User: The target is small ribosomal subunit protein bS6.

Target sequence: MDRFYEVMFIVRPDLAEEEVDKIIASLEQTVTNGGGTIRSTEKMGRRKLAYLVRKFSEGNYILLTVDADGPLVAELERRLRVTEQVIKFITVRMDEEEKRLNKIKAIRASRTKVSDQPAAVEAAEAPAAPAAQEESAPASA

Starting nanobody sequence: QLQLVESGGGLVQAGGSMRLSCAASRNVARMLMGWHRQAPGKQRELVAKIFVHSTYYADSVKGRFTISRDNTKNTVYLQMNSLKVEDTAVYYCAAVDEMYEEYYWGQGTQVTVSS

This is the structural model for those sequences.
């Protein structure tokens, strides 16, 4: 199975289209220079944010779908973190590693998310939703 | 605030098909959506999940179940084919907005597969 990531990021709504394109191109170049491949780049449009981020109530959503290894994605995330025009991002992984973790049941004891930008959390699924699970008879059911 | 409401469960014979729906109360296009299930006496387990384009399936359902989404209706589907008695469970819809660390669960819908 192919290893790939979906990297979704939000840029400031007040950017000119040319500036957005430069940011996208720079991130795409990071991927290709690191030996990865861009499967697709999608401008997903301007959308309201769930809450104010850096005083913005909206942002332009961009999705990069990339074939890359973990170190390359970590470098991409690092660049996203230091790009001032990017106000938020997340990386989602849907490959064999997620399959392996699911098979192991990934530490079913409530997994809390690491706070220091766990956007590369491979949906290790911290959210077995501990609160919802509580009703399923946690006492050894 | 996000509410998820599952529907489409019920009784079905083994080998049959069923489609579950999860209606969301607001836009979920940027969220990781998933289906989990809990059989009697067992822990809740992931069945399938979908982000924008990519999907994942548990080994036990791969090839038989298909997750999809219709963002114009804020709805996520689980098409279940070739159902087995061991697929009997309460099925829960989940939504994850990892950008905002928000997690939501539906109330569940019962699926019962009879032999």
């Amino acid at each position: 199975m192919d290893r790939f990531y979906e990297v979704m990021f939000i840029v400031r709504p007040d950017l000119a289209e040319e500036e957005v394109d430069k940011i996208i191109a720079s991130l795409e170049q990071t991927v290709t220079n690191g030996g990865g491949t861009i499967r697709s780049t999608e401008k997903m449009g301007r959308r309201k944010l769930a809450y104010l981020v850096r005083k913005f109530s909206e942002g332009n959503y961009i999705l990069l779908t990339v074939d890359a290894d973990g170190p390359l994605v970590a470098e991409l995330e690092r660049r996203l973190r230091v790009t001032e025009q990017v106000i938020k991002f997340i990386t989602v992984r849907m490959d064999e590693e997620e399959k392996r973790l699911n098979k192991i049941k990934a530490i079913r004891a409530s997994r809390t998310k690491v706070s220091d930008q766990p956007a590369a959390v491979e949906a290790a699924e911290a959210p077995a939703a501990p609160a919802a699970q509580e009703e399923s008879a946690p006492a050894s059911a | 605030q996000l509410q998820l409401v599952e529907s489409g469960g019920g009784l079905v014979q083994a080998g049959g098909s069923m489609r579950l729906s999860c209606a969301a109360s607001r836009n979920v296009a940027r969220m990781l959506m998933g289906w989990h299930r809990q059989a009697p006496g067992k822990q809740r387990e992931l069945v399938a999940k979908i982000f924008v384009h990519s999907t994942y399936y548990a080994d036990s359902v791969k090839g038989r179940f298909t997750i999809s989404r219709d963002n114009t209706k804020n709805t996520v589907y689980l098409q279940m084919n070739s159902l087995k008695v061991e697929d009997t469970a309460v099925y829960y819809c989940a939504a994850v907005d990892e950008m905002y660390e928000e997690y939501y669960w539906g109330q569940g819908t019962q699926v019962t597969v009879s032999s």

Model: All structures and effects on binding discussed here are computed predictions, not measurements.

User: Numbering each chain sequentially, what does R30Y in the binder's CDR1 do?

Model: The modelled interface improves greatly. Arg30 lies against the target's Met8 and Tyr61 and hydrogen-bonds to Tyr61. In a shifted pose, Tyr30 gives up that bond but keeps both neighbours and adds the target's Arg47. A neutral ring plausibly suits this patch better than a positive charge near another arginine. This mutant becomes the baseline.

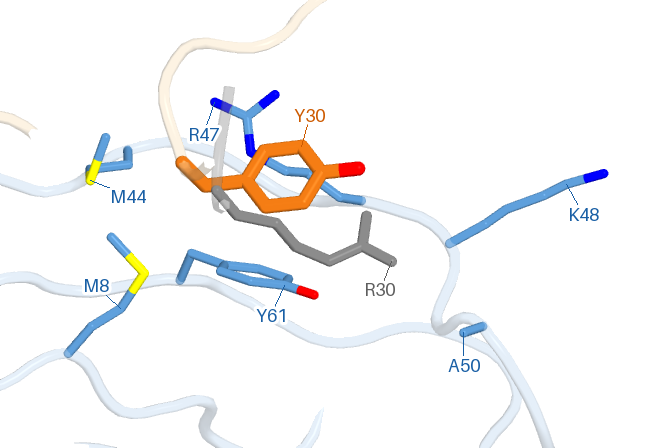
R30Y is shown with the old side chain gray, the new one orange, and target residues including Met8, Arg47 and Tyr61 blue. Each close-up shows one of several predicted models, with close polar atoms joined by dashes; only those that persist from model to model count as bonds in the text.

User: What about N27T, in the same loop?

Model: The modelled interface is essentially unchanged, so Asn27 stays. Asparagine rests against the target's Arg47 and hydrogen-bonds to it, whereas threonine only grazes it. The pose moves, and the binder's Glu98 loses contact with the target's Ile90. These interactions appear dispensable here.

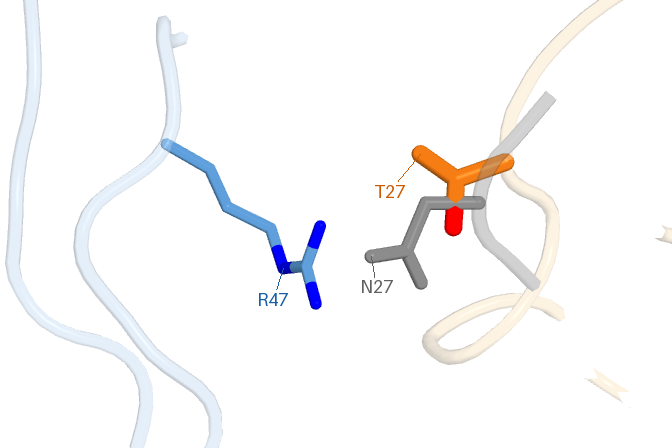
N27T is shown with the target's Arg47.

User: And E102D in CDR3?

Model: The modelled interface holds about level, and the baseline keeps Glu102. Although the pose shifts, either acid only brushes the target's Ala50, so shortening the side chain probably has little to disturb.

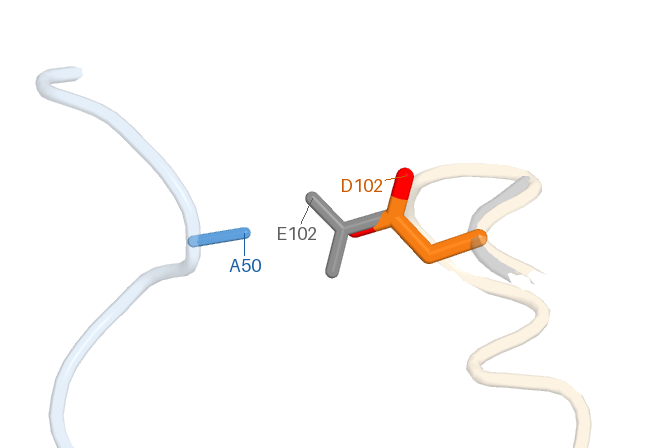
E102D is shown near the target's Ala50, with the old binder laid onto the new pose.

User: How does the neighbouring swap, Y103V, fare?

Model: The modelled interface deteriorates. Neither residue has a steady target contact, but the binder repositions: its Met99 loses the target's Phe89 and Ile90, and its Tyr100 loses the target's Lys88. Tyr103 may support CDR3 indirectly, and it stays.

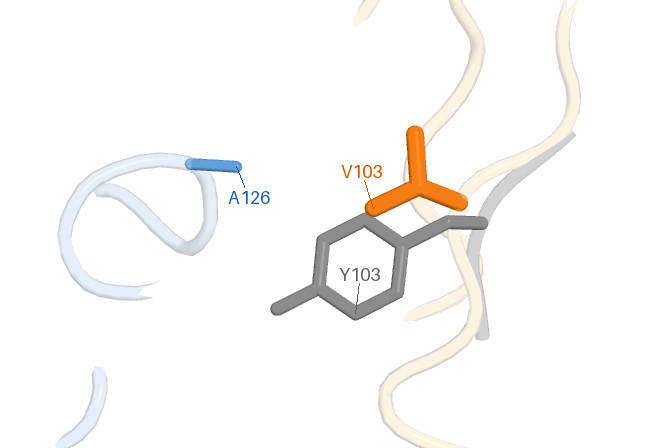
Y103V is shown with the target's Ala126, the old binder superimposed on the new pose.

User: What happens with M99W, also in CDR3?

Model: With this swap the modelled interface deteriorates. Met99 nestles among the target's Met8, Phe9, Ile10, Tyr61, Lys88, Phe89 and Ile90. Tryptophan keeps most of these and makes a backbone hydrogen bond to Lys88, but loses Phe9, while the binder's Tyr100 parts from Lys88 as the pose shifts. A bulky, rigid ring seems to fit this largely hydrophobic site less well than flexible methionine.

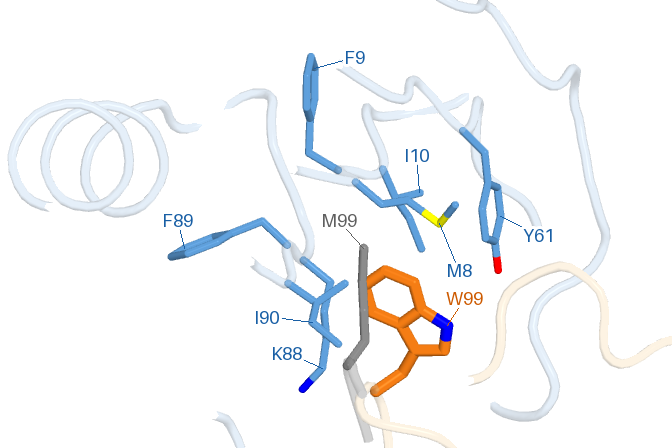
M99W is shown among target residues including Met8, Phe9, Ile10 and Lys88.

User: And M99R?

Model: The modelled interface deteriorates sharply. No reliable binding pose is predicted, so there are no new contacts to compare. The likely cost is putting a charge where methionine meets nonpolar side chains, close to the target's positive Lys88. Met99 stays.

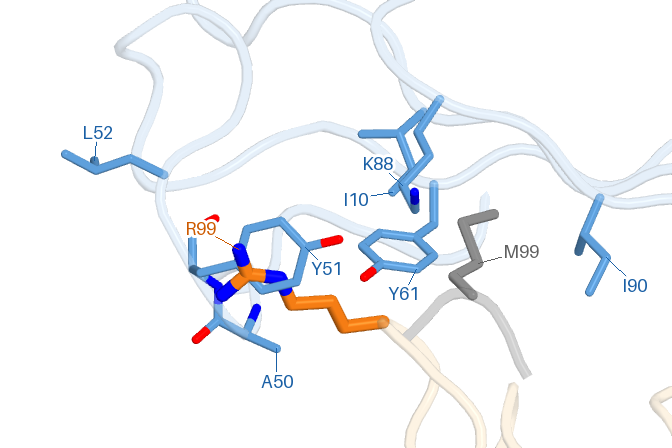
M99R is laid onto the baseline pose beside the target's Ile10, Tyr61, Lys88 and Ile90.

User: What does L32H do in CDR1?

Model: It makes the modelled interface deteriorate badly. Leu32 touches the target's Met94, whereas histidine hydrogen-bonds to the target's Glu6. In the altered pose, the binder's Tyr30, Phe51 and Val52 lose the target's Met8, Val92 and Met44, respectively. Phe51 gains the target's Leu63 and binder Tyr100 bonds to target Tyr61, but these apparently cannot replace the lost hydrophobic packing. Leu32 stays.

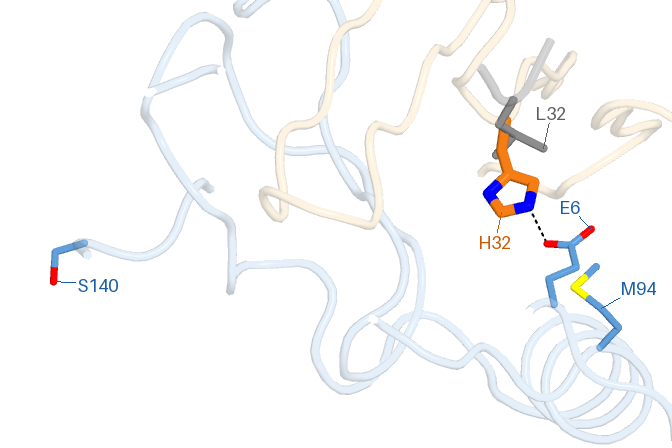
L32H is shown with the target's Glu6 and Met94.

User: How about S54E in CDR2?

Model: Here the modelled interface deteriorates severely. Ser54 fits against the target's Phe4 and Met94 and hydrogen-bonds to its Glu6 through both backbone and side chain. The mutant has no dependable pose. Glutamate may be too large for this spot, and Glu6 could also repel it.

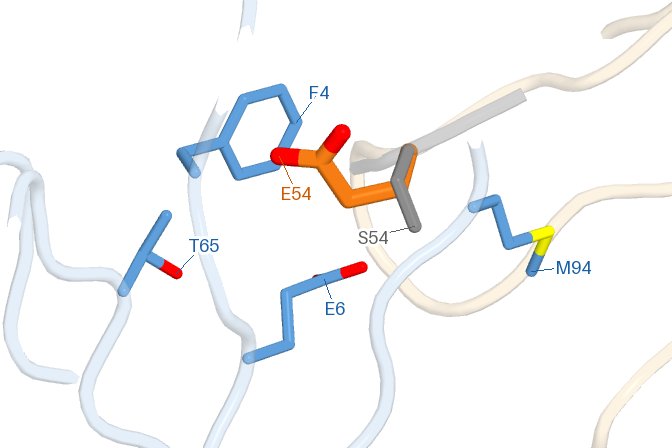
S54E is laid onto the baseline pose near the target's Phe4, Glu6 and Met94.

User: What comes of F51V, in that loop too?

Model: The modelled interface deteriorates greatly. Phe51 spans the target's strand residues Glu6, Met8 and Val92, and with valine the binder cannot be placed with confidence. Valine is hydrophobic but probably too small to cover that surface.

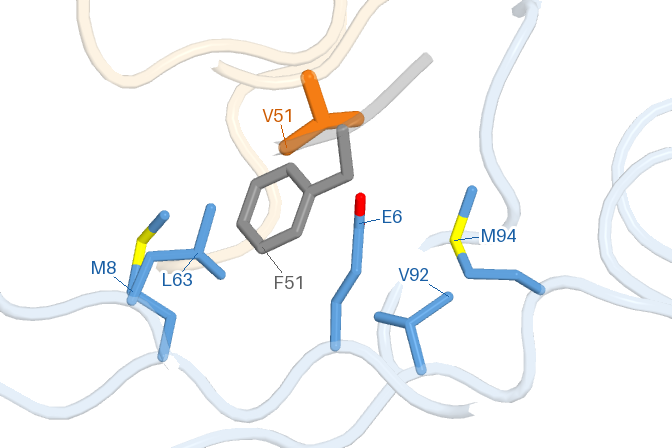
F51V is shown with the target's Glu6, Met8 and Val92.

User: Back at position 54, what does S54I do?

Model: The modelled interface deteriorates steeply, with no trustworthy pose. Isoleucine lacks the hydroxyl that bonds to the target's Glu6. Since charged and nonpolar replacements both fare badly, serine's small size and hydrogen bonding probably matter. Ser54 stays.

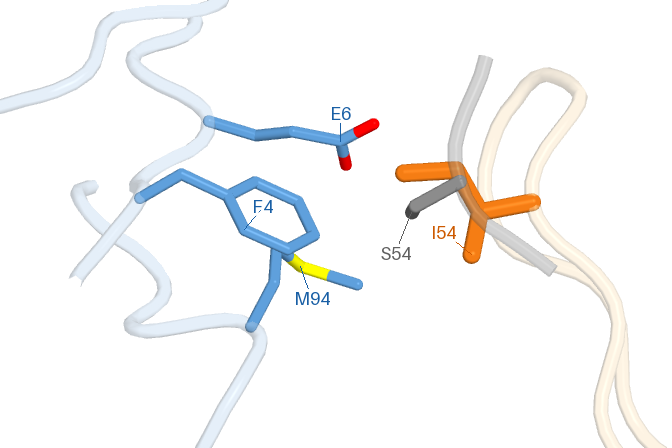
S54I is shown beside the target's Phe4, Glu6 and Met94.

User: And F51I?

Model: The modelled interface deteriorates by a wide margin, and no convincing pose emerges. Isoleucine is larger than valine yet still fails to substitute, suggesting that the target's Glu6, Met8 and Val92 favor a broad, flat ring. The baseline keeps Phe51.

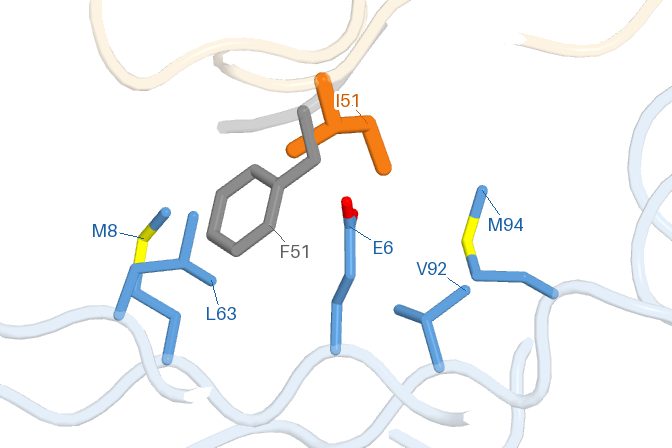
F51I is shown with the target's Glu6, Met8, Leu63 and Val92.

User: What is the effect of V96R in CDR3?

Model: The modelled interface stays much the same. The pose moves, but neither side chain consistently touches the target, which may be why such a different residue is tolerated. Val96 is retained.

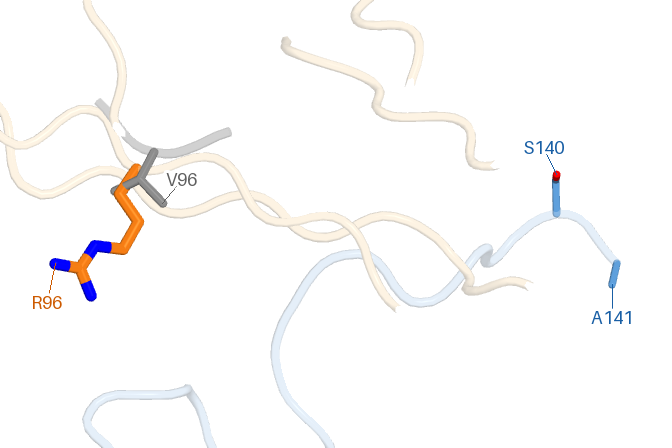
V96R is shown with the target's Ser140 and Ala141.

User: How does the Y103N mutant compare?

Model: Its modelled interface deteriorates, so the swap is dropped. Tyr103 has no steady target partner, and asparagine merely skims the target's Lys113 in a shifted pose. These contacts do not explain the result, though the valine and asparagine mutants together hint that the ring helps shape the loop.

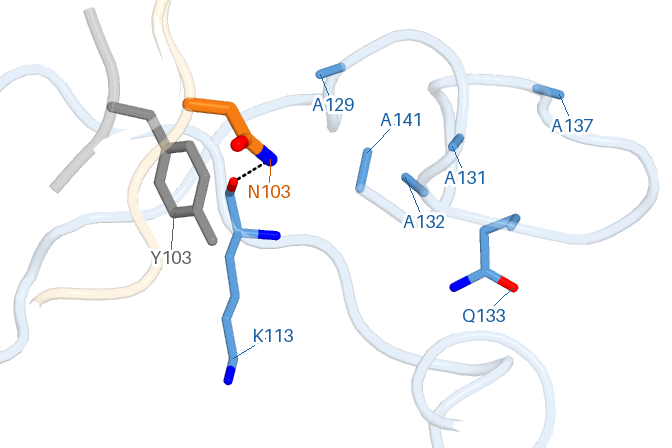
Y103N is shown with target residues including Lys113, Ala129 and Gln133.

User: What about H53N in CDR2?

Model: The modelled interface deteriorates. His53 lies against the target's Glu6 and Glu42, with a backbone hydrogen bond to the former and a side-chain bond to the latter. As the pose shifts, asparagine keeps these bonds and adds others to the target's Glu6 and Thr65, but loses the packing. The ring's fit seems worth more than extra hydrogen bonds, and His53 stays.

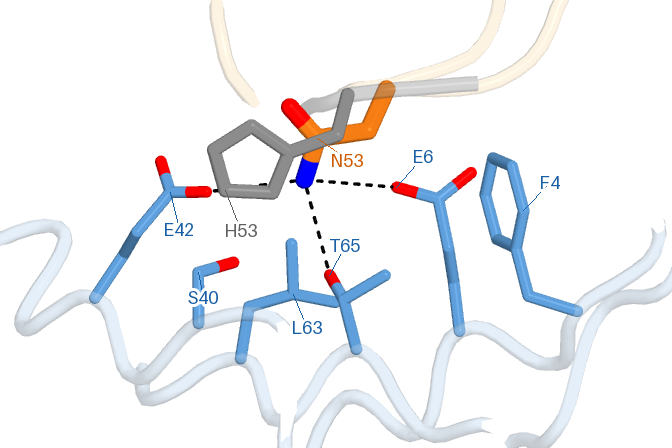
H53N is shown with the target's Glu6, Glu42 and Thr65.

User: What does E98L do in the binder's CDR3?

Model: The modelled interface improves. Both side chains contact the target's Ile90, but leucine offers it a nonpolar partner, probably a better match than a charged one. The pose also adjusts, bringing the binder's Tyr100 against the target's Val53. This swap joins R30Y in the baseline.

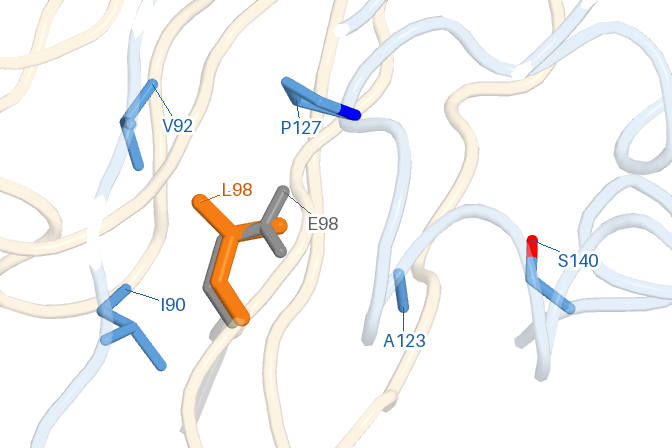
E98L is shown with the target's Ile90 and Val92.

User: And Y100F, further along the loop?

Model: With phenylalanine the modelled interface improves, and the swap is kept. Tyr100 contacts the target's Leu49, Ala50, Tyr51, Val53 and Lys88. Phe100 keeps them all and adds Ile10, while the shifted pose settles the binder's Glu102 against Ala50. Removing the hydroxyl may let the ring sit more snugly in mostly nonpolar surroundings.

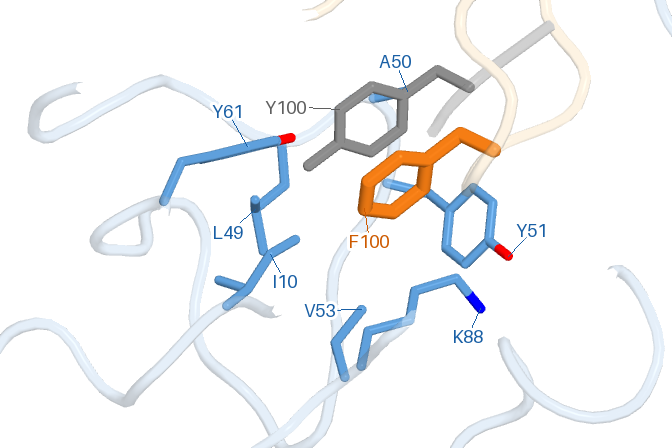
Y100F is shown among target residues including Ile10, Leu49, Tyr51 and Val53.

User: Which design ranks best overall?

Model: The mutant combining R30Y, E98L and Y100F does. Its modelled interface improves greatly on the starting one and is predicted with confidence.

Final sequence: QLQLVESGGGLVQAGGSMRLSCAASRNVAYMLMGWHRQAPGKQRELVAKIFVHSTYYADSVKGRFTISRDNTKNTVYLQMNSLKVEDTAVYYCAAVDLMFEEYYWGQGTQVTVSS

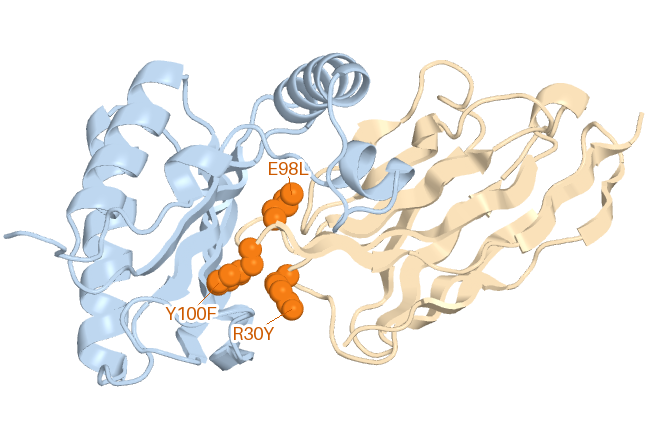
The whole final complex is shown with the target pale blue, the binder pale orange and the side chains that differ from the start as orange spheres.

User: What does this target want from a binder?

Model: The predictions favor hydrophobic coverage of the target's strands and the adjoining loop. In CDR3, that means leucine at 98 against the target's Ile90, flexible methionine at 99 by its Met8 and Ile10, and phenylalanine at 100 against its loop from Leu49 to Val53. In CDR1, they favor tyrosine at 30 beside the target's Met8, Arg47 and Tyr61, and leucine at 32 on its Met94. Around the target's Glu6, CDR2 does best with an aromatic Phe51, a His53 that both packs and hydrogen-bonds, and a small, polar Ser54.

Binder positions 27, 96 and 102 tolerate the swaps tried, while Tyr103 is worth keeping despite having no steady target contact. The predictions argue against branched aliphatic residues at 51, larger side chains at 54, positive charge or extra bulk at 99, and trading packing for hydrogen bonds at 32 or 53.